The target was a bacterial protein containing a thioredoxin-like fold. Its binding site was a short helix and the neighboring loops, where hydrophobic side chains lay among acidic ones.

Target sequence: MKKIYIFGKPTCSVCKDAYNKIRYFKEKKDFNAEVIYFDMESVDGLTEGAYCEVFDIPTIIIFDEQKKELARWVKKPPISEEFLPYL

Starting minibinder, 84 residues: NMSKKEKEALASEKQSDALNEIAHAIRKYLKIGDYEKMEKRIEEIINKFLAEVEDLVSEKLAKEMEEEMKSMAKQIFELWAARQ

In silico complex, binder last:
């Protein structure tokens, strides 16, 4: 199963919008990927963010089934035409 | 011109940025096993944060924020050590 990591924080409206849009398309397109939100105000989010070399939010990363990075968007979230081809 | 609420929000944003720097420093120096440089870098980041918020929040609140950052840094280090 592919994974979509979304790094953000509660006060980031752009981060929330990106998360909601990706969840909307997951429901409508039924793509087989797990969507995981990482809160950069939490220990777990900061830890995974450092591992993934996340320096700015929002950051959205798509991984294949082997946890290989396929694509990354930083600060400006992707539109559906940009992220759907990876799913 | 900034209200107390706005100053506290800005301080919280600076704390978030500092915590991200700390997380990256832990990853970097833990990988090469240089704990002395790791501790020095974390101290530098916290001292910079304290200077940045000196005029934004009370000394009491700044101390509480510092202690929270130290606690979170310890937890991040422990999570990284467990991955080793």
């Amino acid at each position: 199963m592919k994974k979509i990591y979304i790094f953000g924080k509660p006060t980031c409206s752009v981060c929330k919008d990106a998360y909601n849009k990706i969840r909307y398309f997951k429901e409508k397109k039924d793509f087989n990927a797990e969507v995981i939100y990482f809160d950069m105000e939490s220990v777990d989010g900061l830890t995974e963010g450092a591992y993934c070399e996340v320096f700015d939010i929002p950051t959205i990363i798509i991984f294949d089934e082997q946890k290989k990075e396929l694509a990354r968007w930083v600060k400006k979230p992707p539109i559906s035409e940009e992220f759907l081809p990876y799913l | 011109n900034m209200s107390k609420k706005e100053k506290e929000a800005l301080a919280s944003e600076k704390q978030s940025d500092a915590l991200n720097e700390i997380a990256h420093a832990i990853r970097k120096y833990l990988k090469i096993g240089d704990y002395e440089k790791m501790e020095k870098r974390i101290e530098e980041i916290i001292n910079k944060f304290l200077a940045e918020v000196e005029d934004l929040v009370s000394e009491k609140l700044a101390k509480e924020m510092e202690e929270e950052m130290k606690s979170m840094a310890k937890q991040i280090f422990e999570l990284w050590a467990a991955r080793q």

The binder's helix 1 placed L19 and A23 against target L46, while H24 and R27 met the stretch from target A50 to F55. Helix 3 covered target V43, L46, T47 and Y51 with M72, Q75, I76, L79 and W80, and its R83 paired with target E48.

All structures and outcomes here were model predictions, not experimental measurements. Each candidate was made from the best design so far, the incumbent, and compared with it.

The first candidate, L19S with Q75Y and L79G, was predicted to be very harmful. Binder L19 had touched target L46, Q75 had touched V43, and L79 had spanned V43 and T47. The candidate could not be placed reliably on the target, so its contacts were unknown, but losing both leucines plausibly removed too much hydrophobic surface.

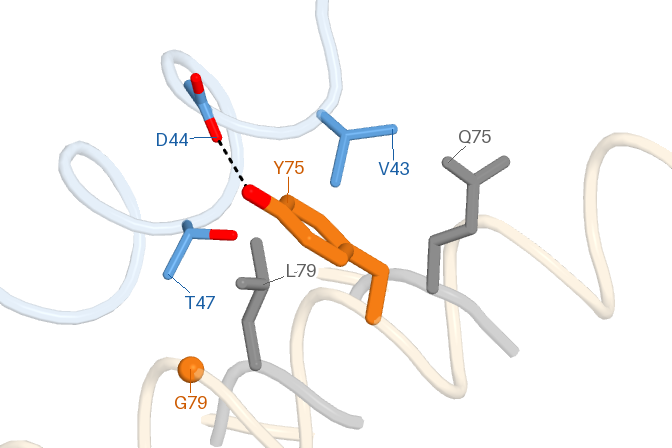
Q75Y and L79G near target V43, D44 and T47, with old side chains gray, new ones orange and target residues blue. Only one of the repeated predictions is pictured each time, with dashes for its possible hydrogen bonds; the description keeps to bonds found in a majority of the models.

With E68T and L79K, predicted affinity rose. Binder position 68 made no lasting contact in either form. K79 still lay against target V43 and T47 and added a salt bridge to D44. Lysine was the likelier contributor, since its hydrocarbon stem can cover nonpolar surface while its charged tip reaches an acid. This candidate became the incumbent.

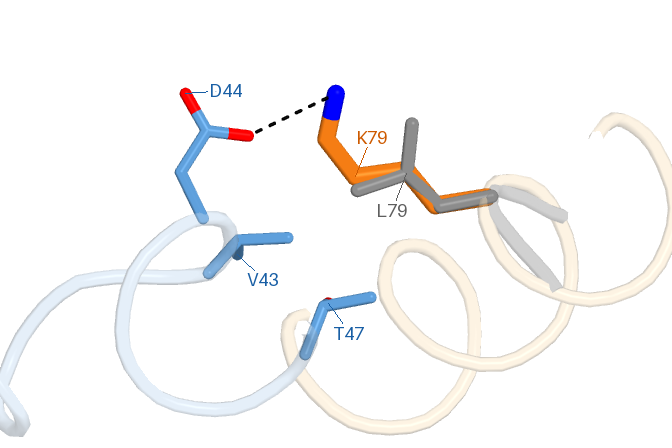
L79K beside target V43, D44 and T47.

Adding S16G, R27N and W80L gave a far better predicted binder. G16 lost a marginal contact with target K9. N27 kept the hydrogen bond to the target's A50 backbone but gave up the E53 salt bridge, which binder K31 took over. L80 retained target T47 and Y51 while leaving A50. Smaller side chains may have let the helices settle better, though no substitution was tested alone. All three were carried forward.

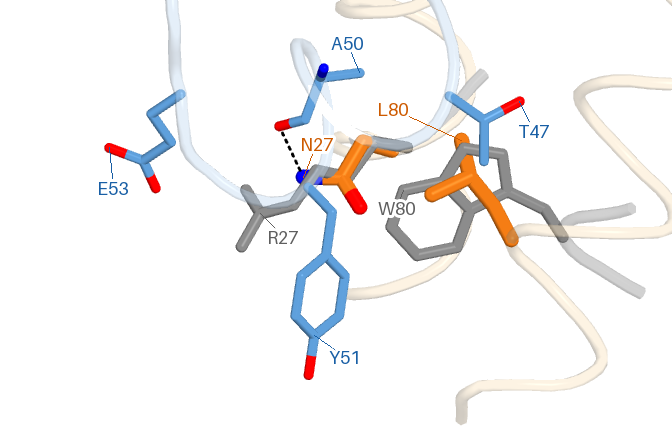
W80L and R27N with target T47, A50, Y51 and E53.

The combination of H24F, N27K and M72D underperformed in silico. F24 kept histidine's neighbors but could not hydrogen bond to the target's V54 backbone. K27 paired with target E53 in place of binder K31, and binder A23 lost target L46. D72 set a charge against nonpolar target V43, another possible cost.

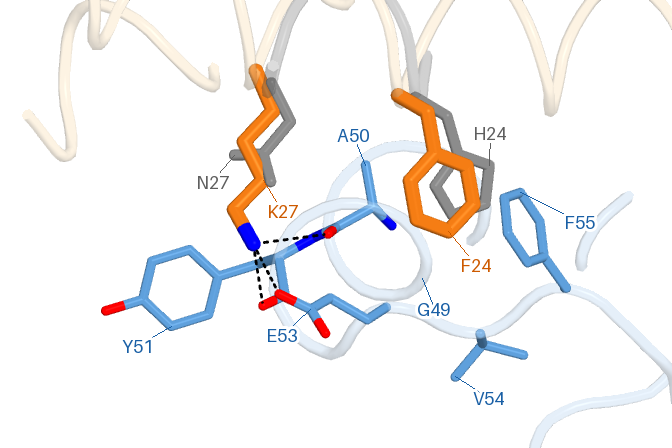
H24F and N27K among target A50, Y51, E53, V54 and F55.

Predicted affinity fell sharply with L19K, N27F and R83Q. K19 still reached target L46, but F27 lost the hydrogen bond to A50 and Q83 lost the salt bridge to E48. Binder K31 and L80 also parted from target E53 and Y51, respectively. The new ring's contact with Y51 apparently could not repay these losses.

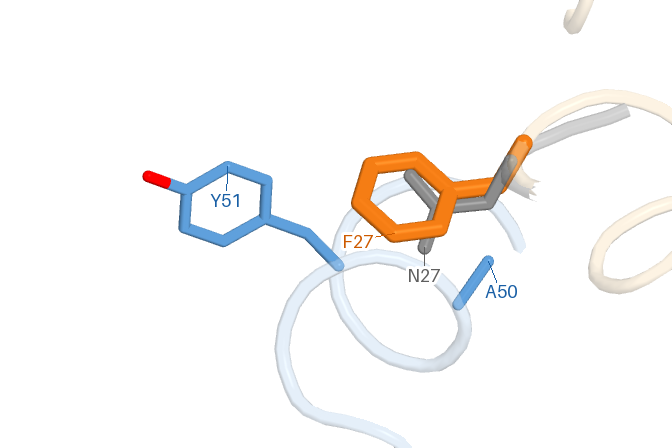
N27F next to target A50 and Y51.

H24Y, K31S and M72Y were together computed to be unfavorable. Y24 touched only target F55, surrendering histidine's wider contacts and backbone hydrogen bond, and S31 no longer reached target E53. Y72 extended from target V43 onto L46, but that gain seemed too small to compensate.

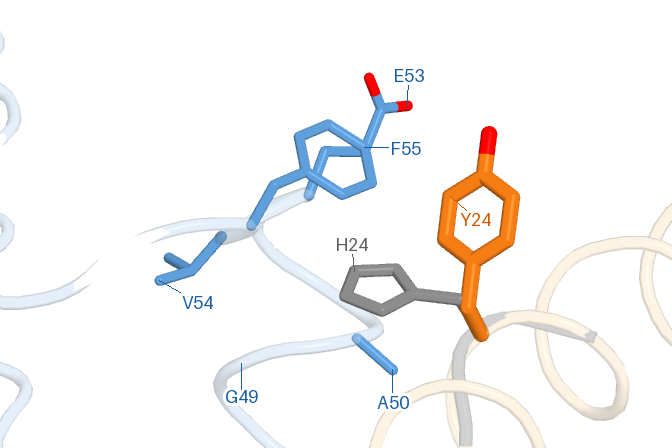
H24Y with target A50, E53, V54 and F55.

A candidate carrying N20K, K31H and Q75L was predicted to be harmless but no improvement, so the incumbent stayed. K20 replaced glancing contacts with a hydrogen bond to the target's F55 backbone, H31 lost the E53 salt bridge, and L75 remained on V43. Either gain and loss canceled, or neither mattered much.

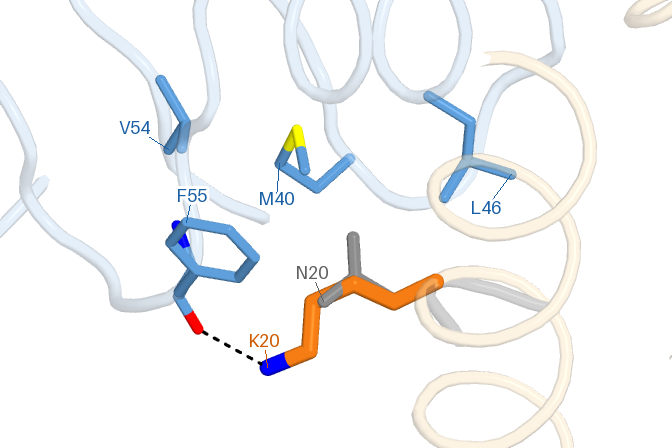
N20K near target M40, L46, V54 and F55.

L19I, A23W and N27M produced a much poorer predicted binder. I19 only grazed target L46, while W23 spread over M40, L46 and A50 and hydrogen bonded to the L46 backbone. M27 lost the bond to target A50, and binder H24 lost its hold on E53 and V54. Tryptophan in an alanine's space may have displaced its neighbors, showing how new contacts can come at the expense of existing ones.

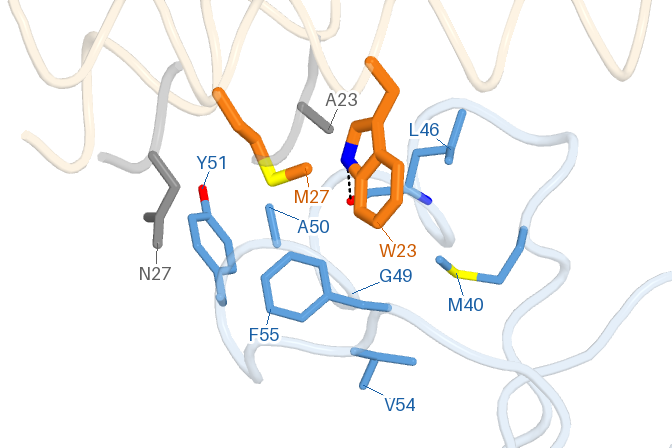
A23W and N27M with target M40, L46, A50, V54 and F55.

Pairing H24L with N27K left predicted affinity about level, and neither was kept. L24 touched target E53 and F55 without bonding to the V54 backbone, but binder N20 now supplied such a bond. K27 lost the hydrogen bond to target A50, reached Y51 and took over E53 from binder K31. These handovers may explain the tolerance.

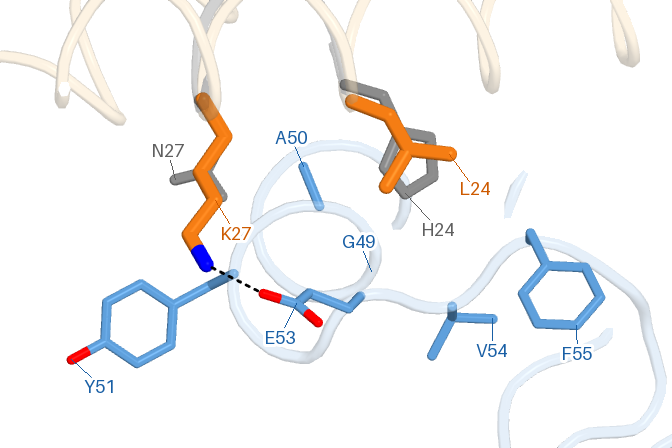
H24L and N27K facing target A50, Y51, E53, V54 and F55.

H24F with R83H was predicted to be harmful. F24 preserved the surrounding contacts but lacked the bond to target V54. H83 stayed against target Y51 without bridging to E48, as might be expected of a shorter, mostly neutral side chain. Binder K31 also lost target E53, so the cost appeared to lie in polar interactions.

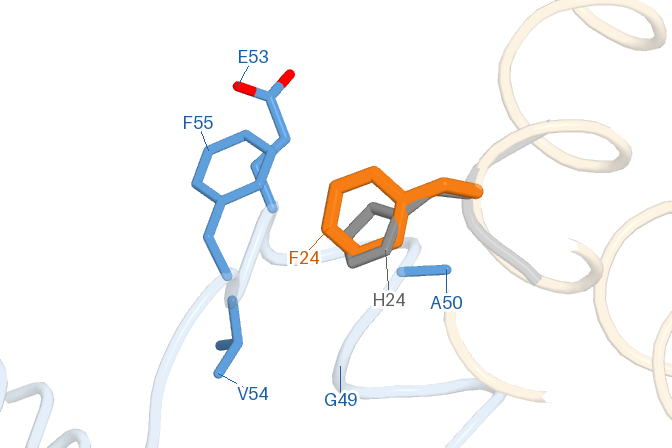
H24F alongside target A50, E53, V54 and F55.

The substitutions E64A and T68Q were computed to be neutral and were not retained. Both sat on binder helix 3 without steady target contact before or after, which probably explained their lack of effect.

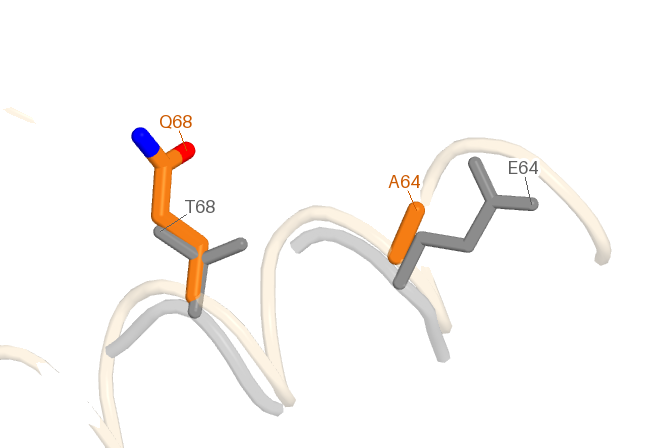
E64A and T68Q, with no target residue close enough to draw.

Predicted affinity fell with N27V, M72G and L80I. V27 touched target A50 and Y51 but lost the backbone hydrogen bond, and G72 had no side chain to offer V43. Binder K31 lost target E53, although N20 gained L46. Because I80 kept leucine's partners, T47 and Y51, the other substitutions were the likelier causes.

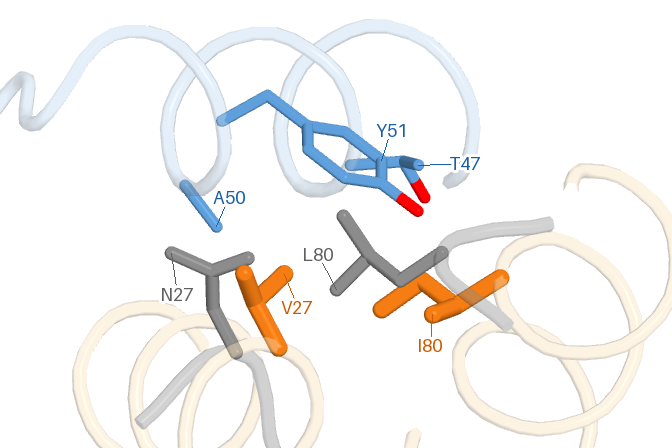
L80I and N27V near target T47, A50 and Y51.

D17L plus L19Y made a poorer predicted binder. L17 lost a faint contact with target K9, and Y19 rested on L46 as leucine had, while binder K79 gained contact with T47. These small changes did not explain the result.

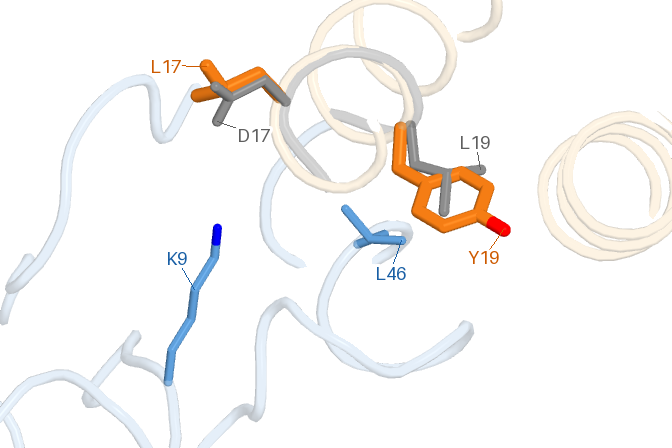
L19Y and D17L with target K9 and L46.

L19N and K79L were predicted to be harmless, without displacing the incumbent. N19 still met target L46, while L79 exchanged V43 and the D44 salt bridge for T47. That bridge therefore seemed dispensable in this setting, unless N19 masked its loss.

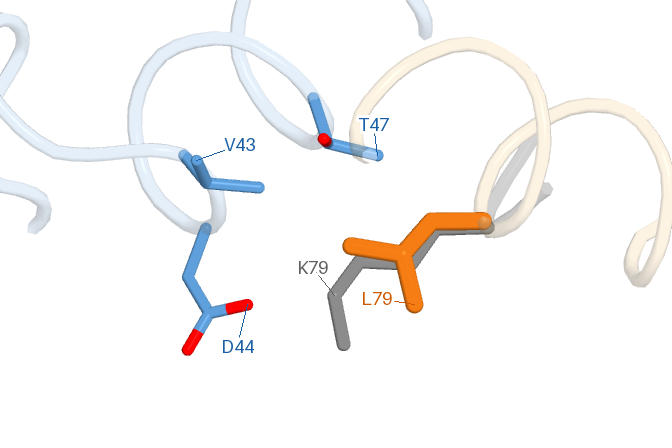
K79L beside target V43, D44 and T47.

The candidate with H24Y, I76M and K79L underperformed badly in silico. Y24 again retained only target F55, M76 touched V43 as well as L46, and L79 lost the bridge to D44. Since K79L had been tolerated in other company, suspicion fell on Y24, though M76 or the combination could have contributed.

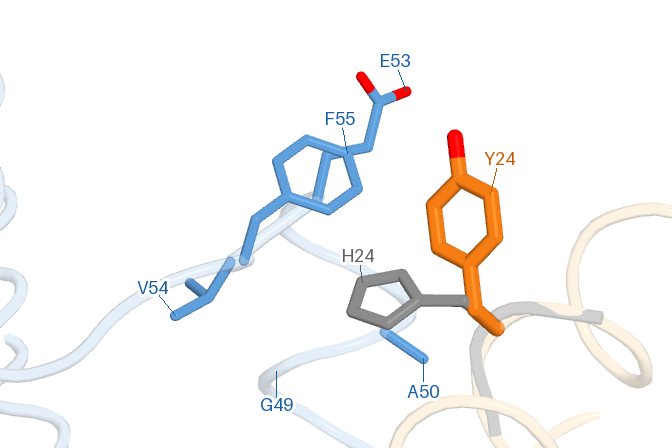
H24Y near target A50, E53, V54 and F55.

A23P, L80S and R83Q were computed to be strongly unfavorable. P23 still touched target L46, but proline tends to distort helices, which may explain why binder N27 lost target A50 and H24 lost packing against V54. On helix 3, S80 and Q83 only skimmed the target, and the E48 salt bridge disappeared.

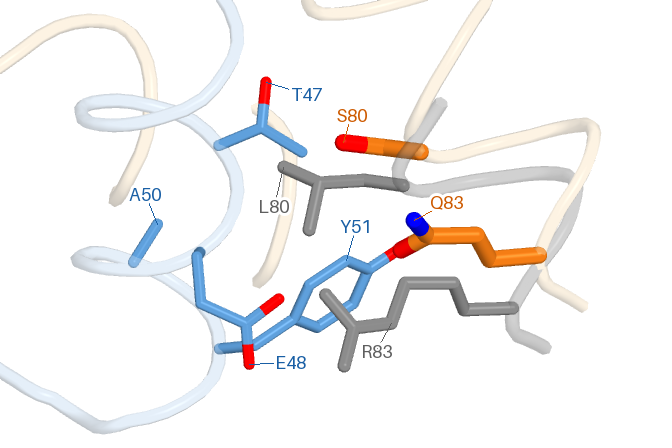
R83Q and L80S with target T47, E48, A50 and Y51.

The best design overall was the third candidate, carrying S16G, R27N, E68T, L79K and W80L. It was a far better predicted binder than the start, with a confidently modelled interface.

Final sequence: NMSKKEKEALASEKQGDALNEIAHAINKYLKIGDYEKMEKRIEEIINKFLAEVEDLVSEKLAKEMEETMKSMAKQIFEKLAARQ

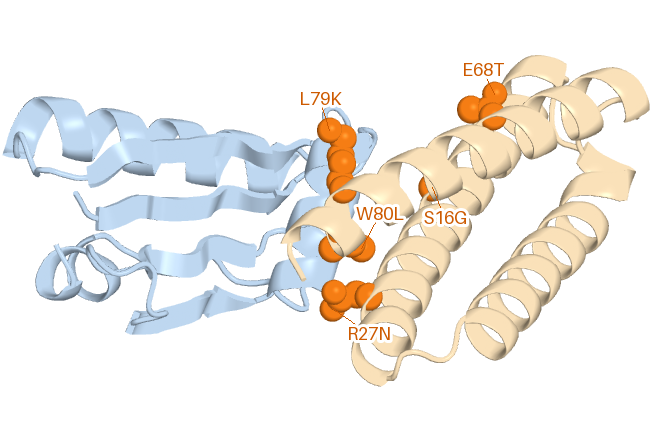
The whole final complex, with the target pale blue, the binder pale orange and side chains that differ from the start as orange spheres.

The predictions favored a binder that covered the target's helix with modestly sized side chains and met its backbone and acids with polar ones. Binder L19, A23 and I76 covered target L46, M72 and Q75 covered V43, and L80 lay on T47 and Y51. Histidine at 24 and asparagine at 27 hydrogen bonded to the target backbone at V54 and A50. Positive binder residues K31, K79 and R83 paired with target E53, D44 and E48. Of these, K31 and K79 could each be replaced in a neutral candidate, whereas every candidate lacking R83 underperformed.

The predictions disfavored candidates with phenylalanine or tyrosine at binder position 24, tryptophan or proline at 23, hydrophobic residues at 27, replacements of M72, or very small residues at 79 or 80. Most changes at 19 also accompanied losses, with asparagine the exception. Because substitutions always came in groups, each of these preferences remained an inference.